The target is a DUF1905 domain-containing protein. Its binding site is a strand surface rich in aromatic side chains, bordered by loops and positively charged residues, and the binder is a nanobody. None of these binders has been made or tested, so structures and binding effects alike are predictions.

Target sequence: MEETYRFTSELYRWSERASDTWYFVDVPAEESDEIRDRPRMPRGFGSIRVEATIGGTTWRTSIFPGRERYALPVKRAVREAEGVEPGEPVEVVIRTLD

Starting nanobody: QVQLQESGGGLVQAGGSLRLSCTTSGFTSSLNIDSWFRQAPGEEREFVGAILWLLGYTDYADSVKGRFTISRDNAKNTFYLQMNSLKTEDTAVYYCAREDYSDYDDDIVVWGQGTQVTVSS

Modelled complex:
Amino acid sequence: MEETYRFTSELYRWSERASDTWYFVDVPAEESDEIRDRPRMPRGFGSIRVEATIGGTTWRTSIFPGRERYALPVKRAVREAEGVEPGEPVEVVIRTLD
Amino acid sequence: QVQLQESGGGLVQAGGSLRLSCTTSGFTSSLNIDSWFRQAPGEEREFVGAILWLLGYTDYADSVKGRFTISRDNAKNTFYLQMNSLKTEDTAVYYCAREDYSDYDDDIVVWGQGTQVTVSS
């Protein structure tokens, strides 16, 4: 069976510089541990390719490893289509792509 | 448009060190994963190490942990692979790669052309 994870997490804004603003949701720690523990072939980047869904919008991206939780970038087109804003809880479905 | 180019490969004796460079051009995003891969003759391409600068993540293959380090110089648009305590089994063509993530467009993966590293005993 494919690896599918459903969770609710807060959309947050991250900015290192004024011109480098990004928006993420974190994959909760339990789901992150499950994703991290799955065997994958071949060995590659620490990032995991996923198909993500918020509301009625599905797109392909990667989740990025953090200390405890993966971070999922939420592109502008998705935020605009679904009307999600930083600070809001967002229901997310991800399916890992091997 | 966007490009990666490796340099710094060559012949080195076992136990020695070598630094590979990967010069990047045409990128505008700060959300990228910079990585190194290698391929020995007759083998599949093998992950060596990667770094996601924005979030502070690093990862290295077990076979190179403690010997290889990825670093960068943003002023030169270059990231590096410092290879220490080289072994003959490190002989391979080394490739740099970048995953570049855009808030607007599709994410892209770009590869360099490769640089030969030969470790002699």

Numbering is sequential along each chain, not by an antibody scheme. Each trial alters the parent, the best design so far. CDR1, CDR2 and CDR3 are the nanobody's variable loops.

## Trial 1: position 103

The substitution is D to E at position 103 in CDR3, where aspartate contacts target W22 and R76 and forms a salt bridge with R79. It is predicted to be beneficial and is carried forward. Glutamate keeps these contacts and adds a backbone hydrogen bond to target A77, perhaps because its extra reach lets the loop settle.

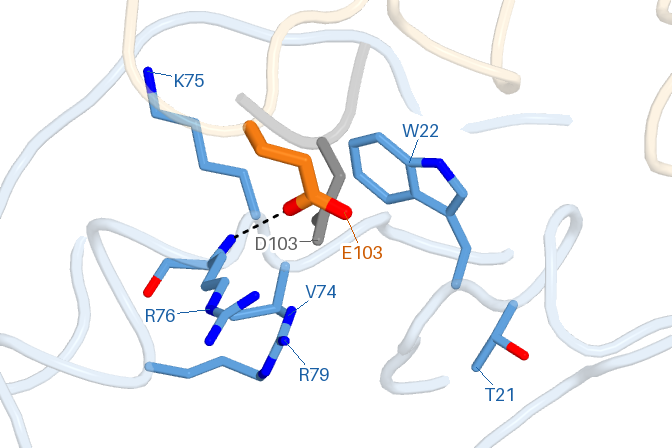
D to E at position 103 (old side chain gray, new orange), with target residues including W22, R76 and R79 in blue. Each close-up shows one of several predicted models, with close polar atoms joined by dashes; the text goes by what most predictions agree on, which may be fewer bonds.

## Trial 2: positions 29, 57 and 103

This trial combines S to F at position 29, Y to I at 57 and E to W at 103. The serine grazes target W22, the tyrosine meets F45, P65 and G66, and the glutamate pairs with R79. The set is predicted to be strongly deleterious. No reliable binding arrangement emerges, and the cause cannot be assigned to one substitution.

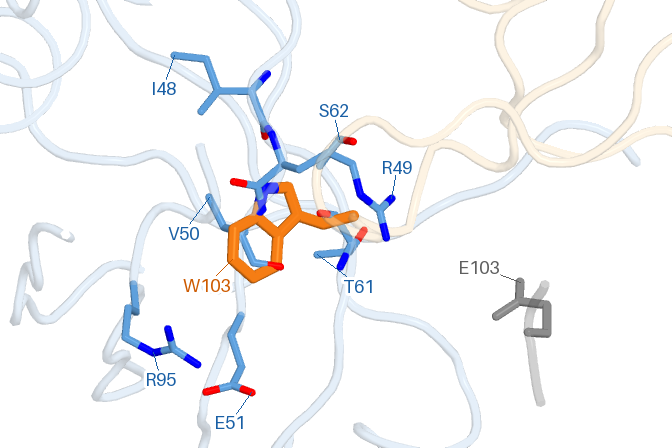
E to W at position 103, overlaid on the parent's pose, with target R49, T61 and S62.

## Trial 3: position 54

In CDR2, L to R at position 54 replaces a leucine lying against target W14, D20, W22 and F24. The predicted effect is deleterious. Arginine loses that packing and sits near the like-charged target R17, suggesting that the aromatic patch prefers a hydrophobic partner.

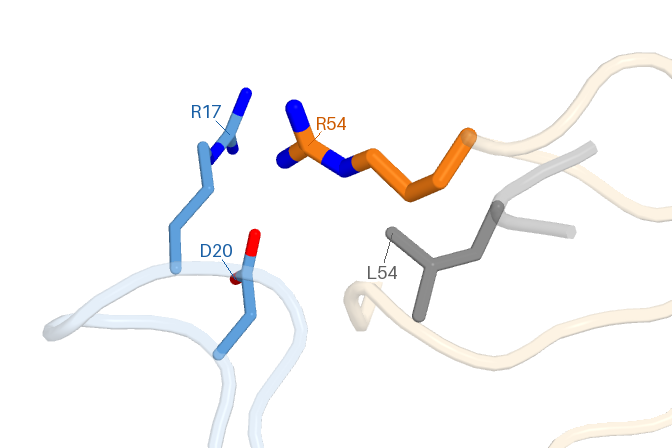
L to R at position 54 with target R17 and D20, the parent overlaid on the new pose.

## Trial 4: positions 54, 104 and 107

L to K at position 54 accompanies Y to H at 104 and D to E at 107. The leucine covers the aromatic patch, the tyrosine contacts target R76, A77 and E80, and the aspartate pairs with target R49. Together they are predicted to be strongly deleterious. Lysine retains target W14 and pairs with D20, histidine only brushes K75, and glutamate keeps R49 while adding S62. Lost packing may outweigh the polar gains.

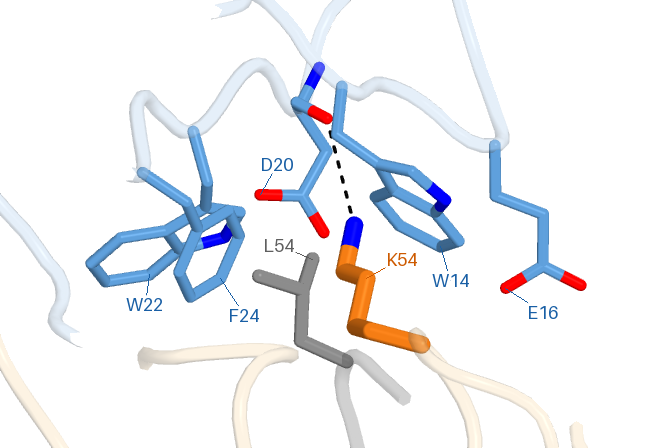
L to K at position 54 with target W14, D20, W22 and F24.

## Trial 5: position 101

Y to Q at position 101 changes a CDR3 tyrosine that touches target W22, T61, S62 and F64. A strongly deleterious effect is predicted. Glutamine hydrogen-bonds to target T61 and keeps F64, but probably cannot replace the ring's broad surface.

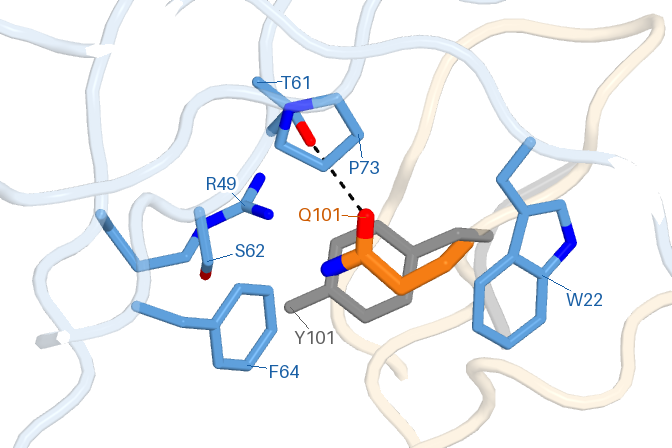
Y to Q at position 101 with target W22, T61, S62 and F64.

## Trial 6: positions 52, 59 and 107

The substitutions are L to T at position 52, D to I at 59 and D to A at 107. Binder L52 touches target F45 and F64, D59 touches target F45, and D107 pairs with target R49. The combination is predicted to be deleterious. The binder shifts, threonine and isoleucine meet target P65, and alanine finds no lasting partner. The missing salt bridge may contribute.

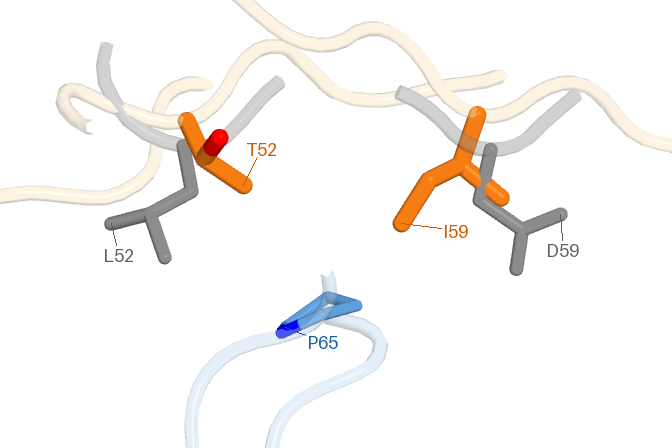
L to T at position 52 and D to I at 59 with target P65, the parent overlaid on the new pose.

## Trial 7: position 33

I to L at position 33 alters a CDR1 residue resting on target F45 and F64. This is predicted to be deleterious. Leucine keeps only F45, so the placement of the side chain's branch appears to matter.

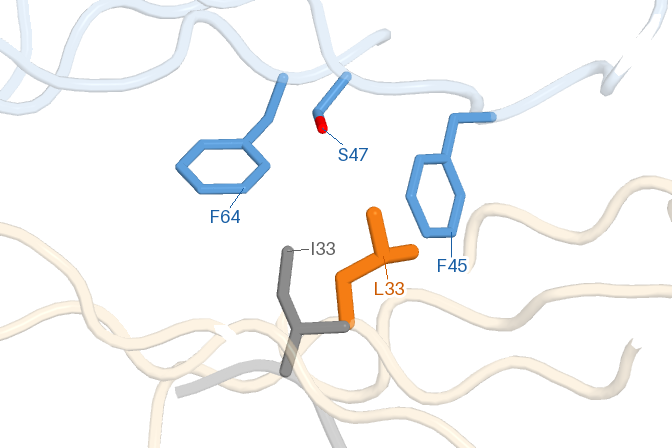
I to L at position 33 with target F45, S47 and F64.

## Trial 8: positions 52, 104 and 107

L to N at position 52 joins Y to D at 104 and D to E at 107. The leucine touches target F45 and F64, the tyrosine R76, A77 and E80, and the aspartate R49. Predicted to be beneficial, all three enter the parent. In a shifted pose, asparagine hydrogen-bonds to the target P65 backbone and glutamate to target S62, while binder D104 has no stable contact. The new bonds may favor this pose, but no substitution can be credited alone.

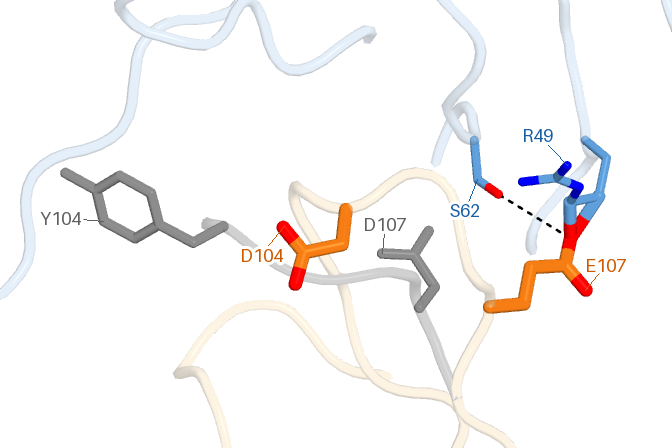
Y to D at position 104 and D to E at 107 with target R49 and S62, the earlier binder overlaid on the new pose.

## Trial 9: position 101

Y to Q at position 101 recurs, with tyrosine now against target W22, F64 and P73. The change is predicted to be deleterious. Glutamine keeps these partners and hydrogen-bonds to target T61, so the contacts alone do not explain the result. A ring may simply fill the space better.

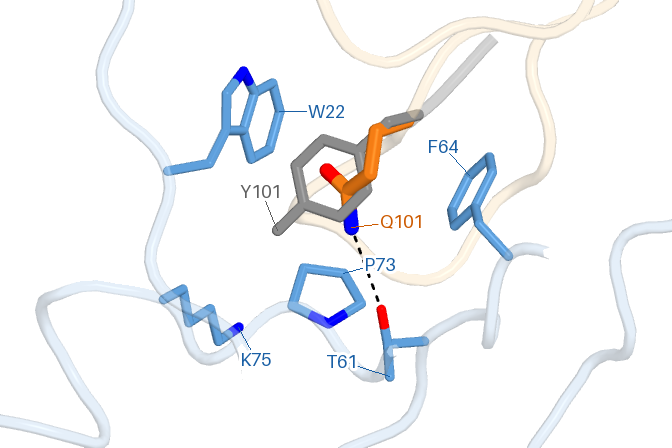
Y to Q at position 101 with target W22, T61, F64 and P73.

## Trial 10: position 54

L to R at position 54 also returns, replacing a leucine that meets target W14, W22 and F24. The prediction is strongly deleterious. The binder moves, and arginine hydrogen-bonds to target Y12 and keeps W14 and F24. Every charged replacement here loses target W22, which suggests that leucine fits the patch better.

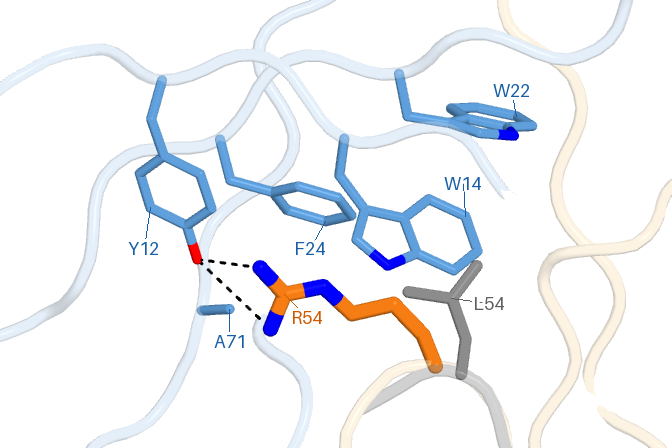
L to R at position 54 with target Y12, W14, W22 and F24.

## Trial 11: position 31

In CDR1, L to F at position 31 replaces a leucine nestled among target W22, F24, F64 and P73. It is predicted to be strongly deleterious. Phenylalanine loses P73, and neighboring binder residues S30 and I33 also lose contacts, as if the larger ring displaces the loop.

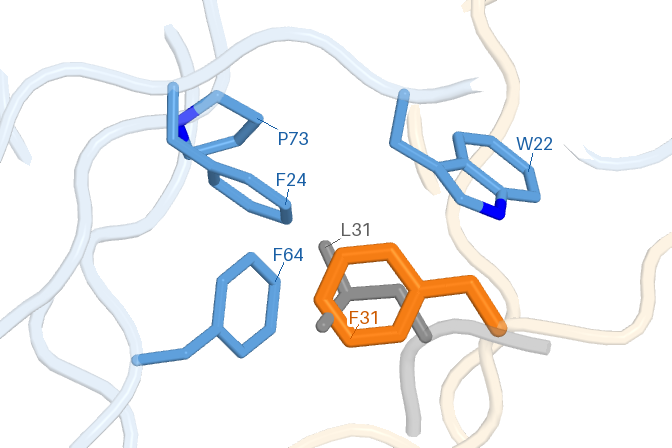
L to F at position 31 with target W22, F24, F64 and P73.

## Trial 12: position 107

E to Y at position 107 exchanges the glutamate that hydrogen-bonds to target S62. The predicted result is strongly deleterious. Tyrosine leans on target R49 without that bond. A smaller, acidic side chain probably suits this polar, positive spot better.

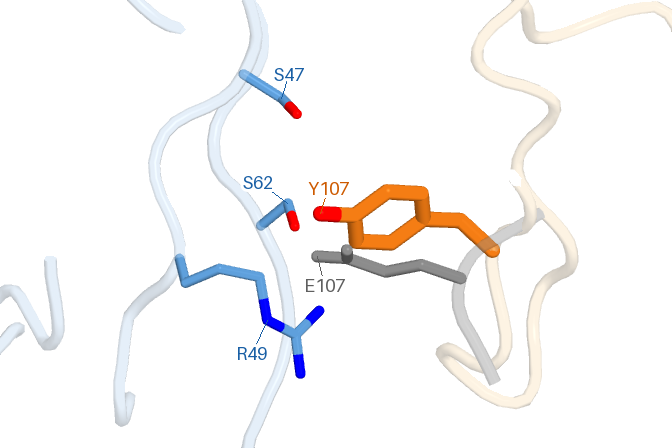
E to Y at position 107 with target S47, R49 and S62, the parent overlaid on the new pose.

## Trial 13: position 102

S to N at position 102 changes a CDR3 serine with no persistent target contact. A deleterious effect is predicted. Asparagine has no partner either, so direct contacts offer no explanation, although binder E99 loses its hydrogen bond to the target G46 backbone.

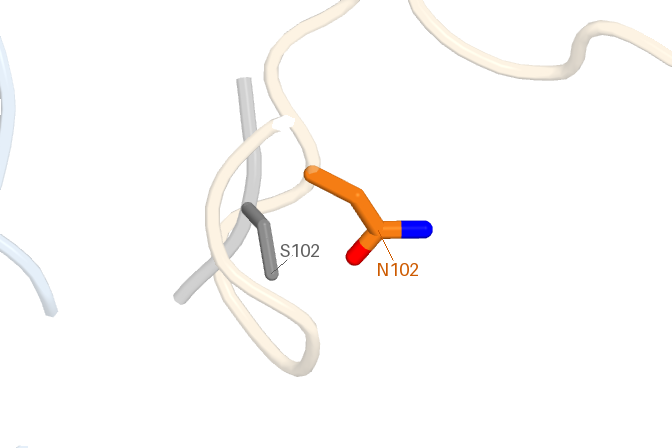
S to N at position 102, with no target residue close enough to draw.

## Trial 14: position 58

T to R at position 58 changes a CDR2 threonine with no persistent target contact. It is predicted to be beneficial and joins the parent. Arginine makes no lasting contact itself, but binder L55 gains target A71 and binder Y57 hydrogen-bonds to target R43. The benefit may be indirect.

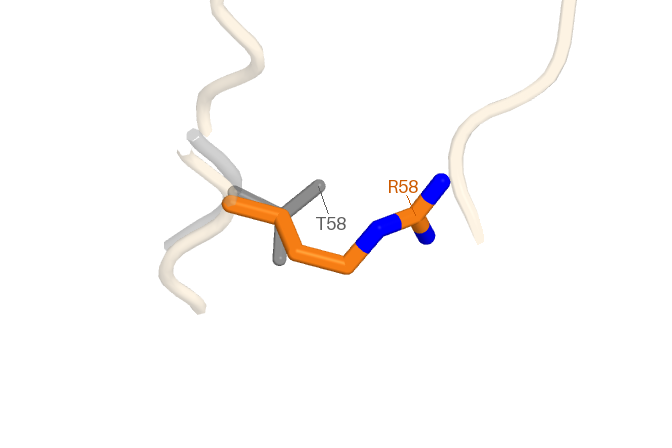
T to R at position 58, with no target residue close enough to draw.

## Trial 15: positions 35, 57 and 106

S to L at position 35 comes with Y to D at 57 and D to Q at 106. The serine skims target F45, the tyrosine contacts R43, P65 and G66, and the aspartate pairs with R49. Jointly they are predicted to be strongly deleterious. The variant has no dependable modelled pose, leaving the cause unresolved.

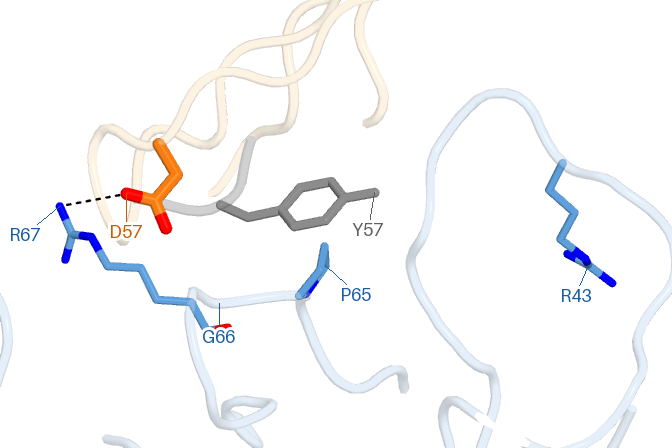
Y to D at position 57 with target R43, P65, G66 and R67.

## Trial 16: positions 55, 59 and 109

The substitutions are L to V at position 55, D to S at 59 and V to T at 109. The leucine contacts target F24, F64, P65, R67 and A71, the aspartate pairs with R43, and the valine touches F45. This set is predicted to be strongly deleterious. The new valine only grazes target P65 to R67, serine loses the salt bridge, and threonine keeps target F45. Lost packing and charge pairing may both contribute.

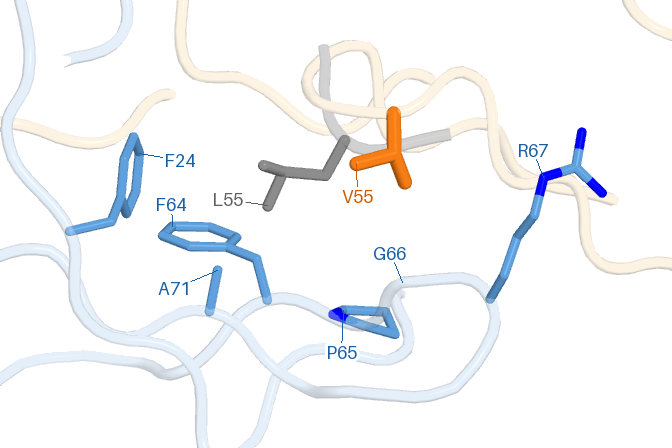
L to V at position 55 with target F24, F64, P65 and A71.

## The resulting design

The best design comes from trial 14 and is predicted to be far better than the start. It carries L to N at position 52, T to R at 58, D to E at 103, Y to D at 104 and D to E at 107.

Final nanobody: QVQLQESGGGLVQAGGSLRLSCTTSGFTSSLNIDSWFRQAPGEEREFVGAINWLLGYRDYADSVKGRFTISRDNAKNTFYLQMNSLKTEDTAVYYCAREDYSEDDDEIVVWGQGTQVTVSS

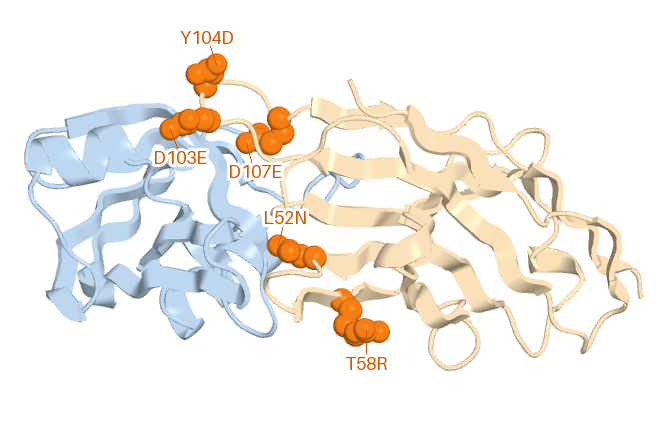
The whole complex, with the target pale blue, the binder pale orange and side chains that differ from the start as orange spheres.

The predictions favor a closely fitted hydrophobic center, with binder L31, I33, L54, L55 and Y101 covering the target surface around W14, W22, F24 and F64. Shape appears to count: leucine is preferred at 31 and 54, isoleucine at 33 and tyrosine at 101. Binder F37, V109 and W111 help enclose target F45.

Around this center, they favor acidic and hydrogen-bonding side chains. Binder D105, D106 and E107 pair with target R49, and E107 also bonds to target S62. Binder Y57 and D59 engage target R43, while binder N52 bonds to the target P65 backbone. Most of these polar preferences rest on modelled contacts and combined substitutions, so they are less certain.

The predictions argue against positive charge at binder position 54, a bulky ring at 31 or 107, glutamine at 101 and asparagine at 102. An added hydrogen bond does not appear to compensate for a poorer fit against the target's aromatic surface.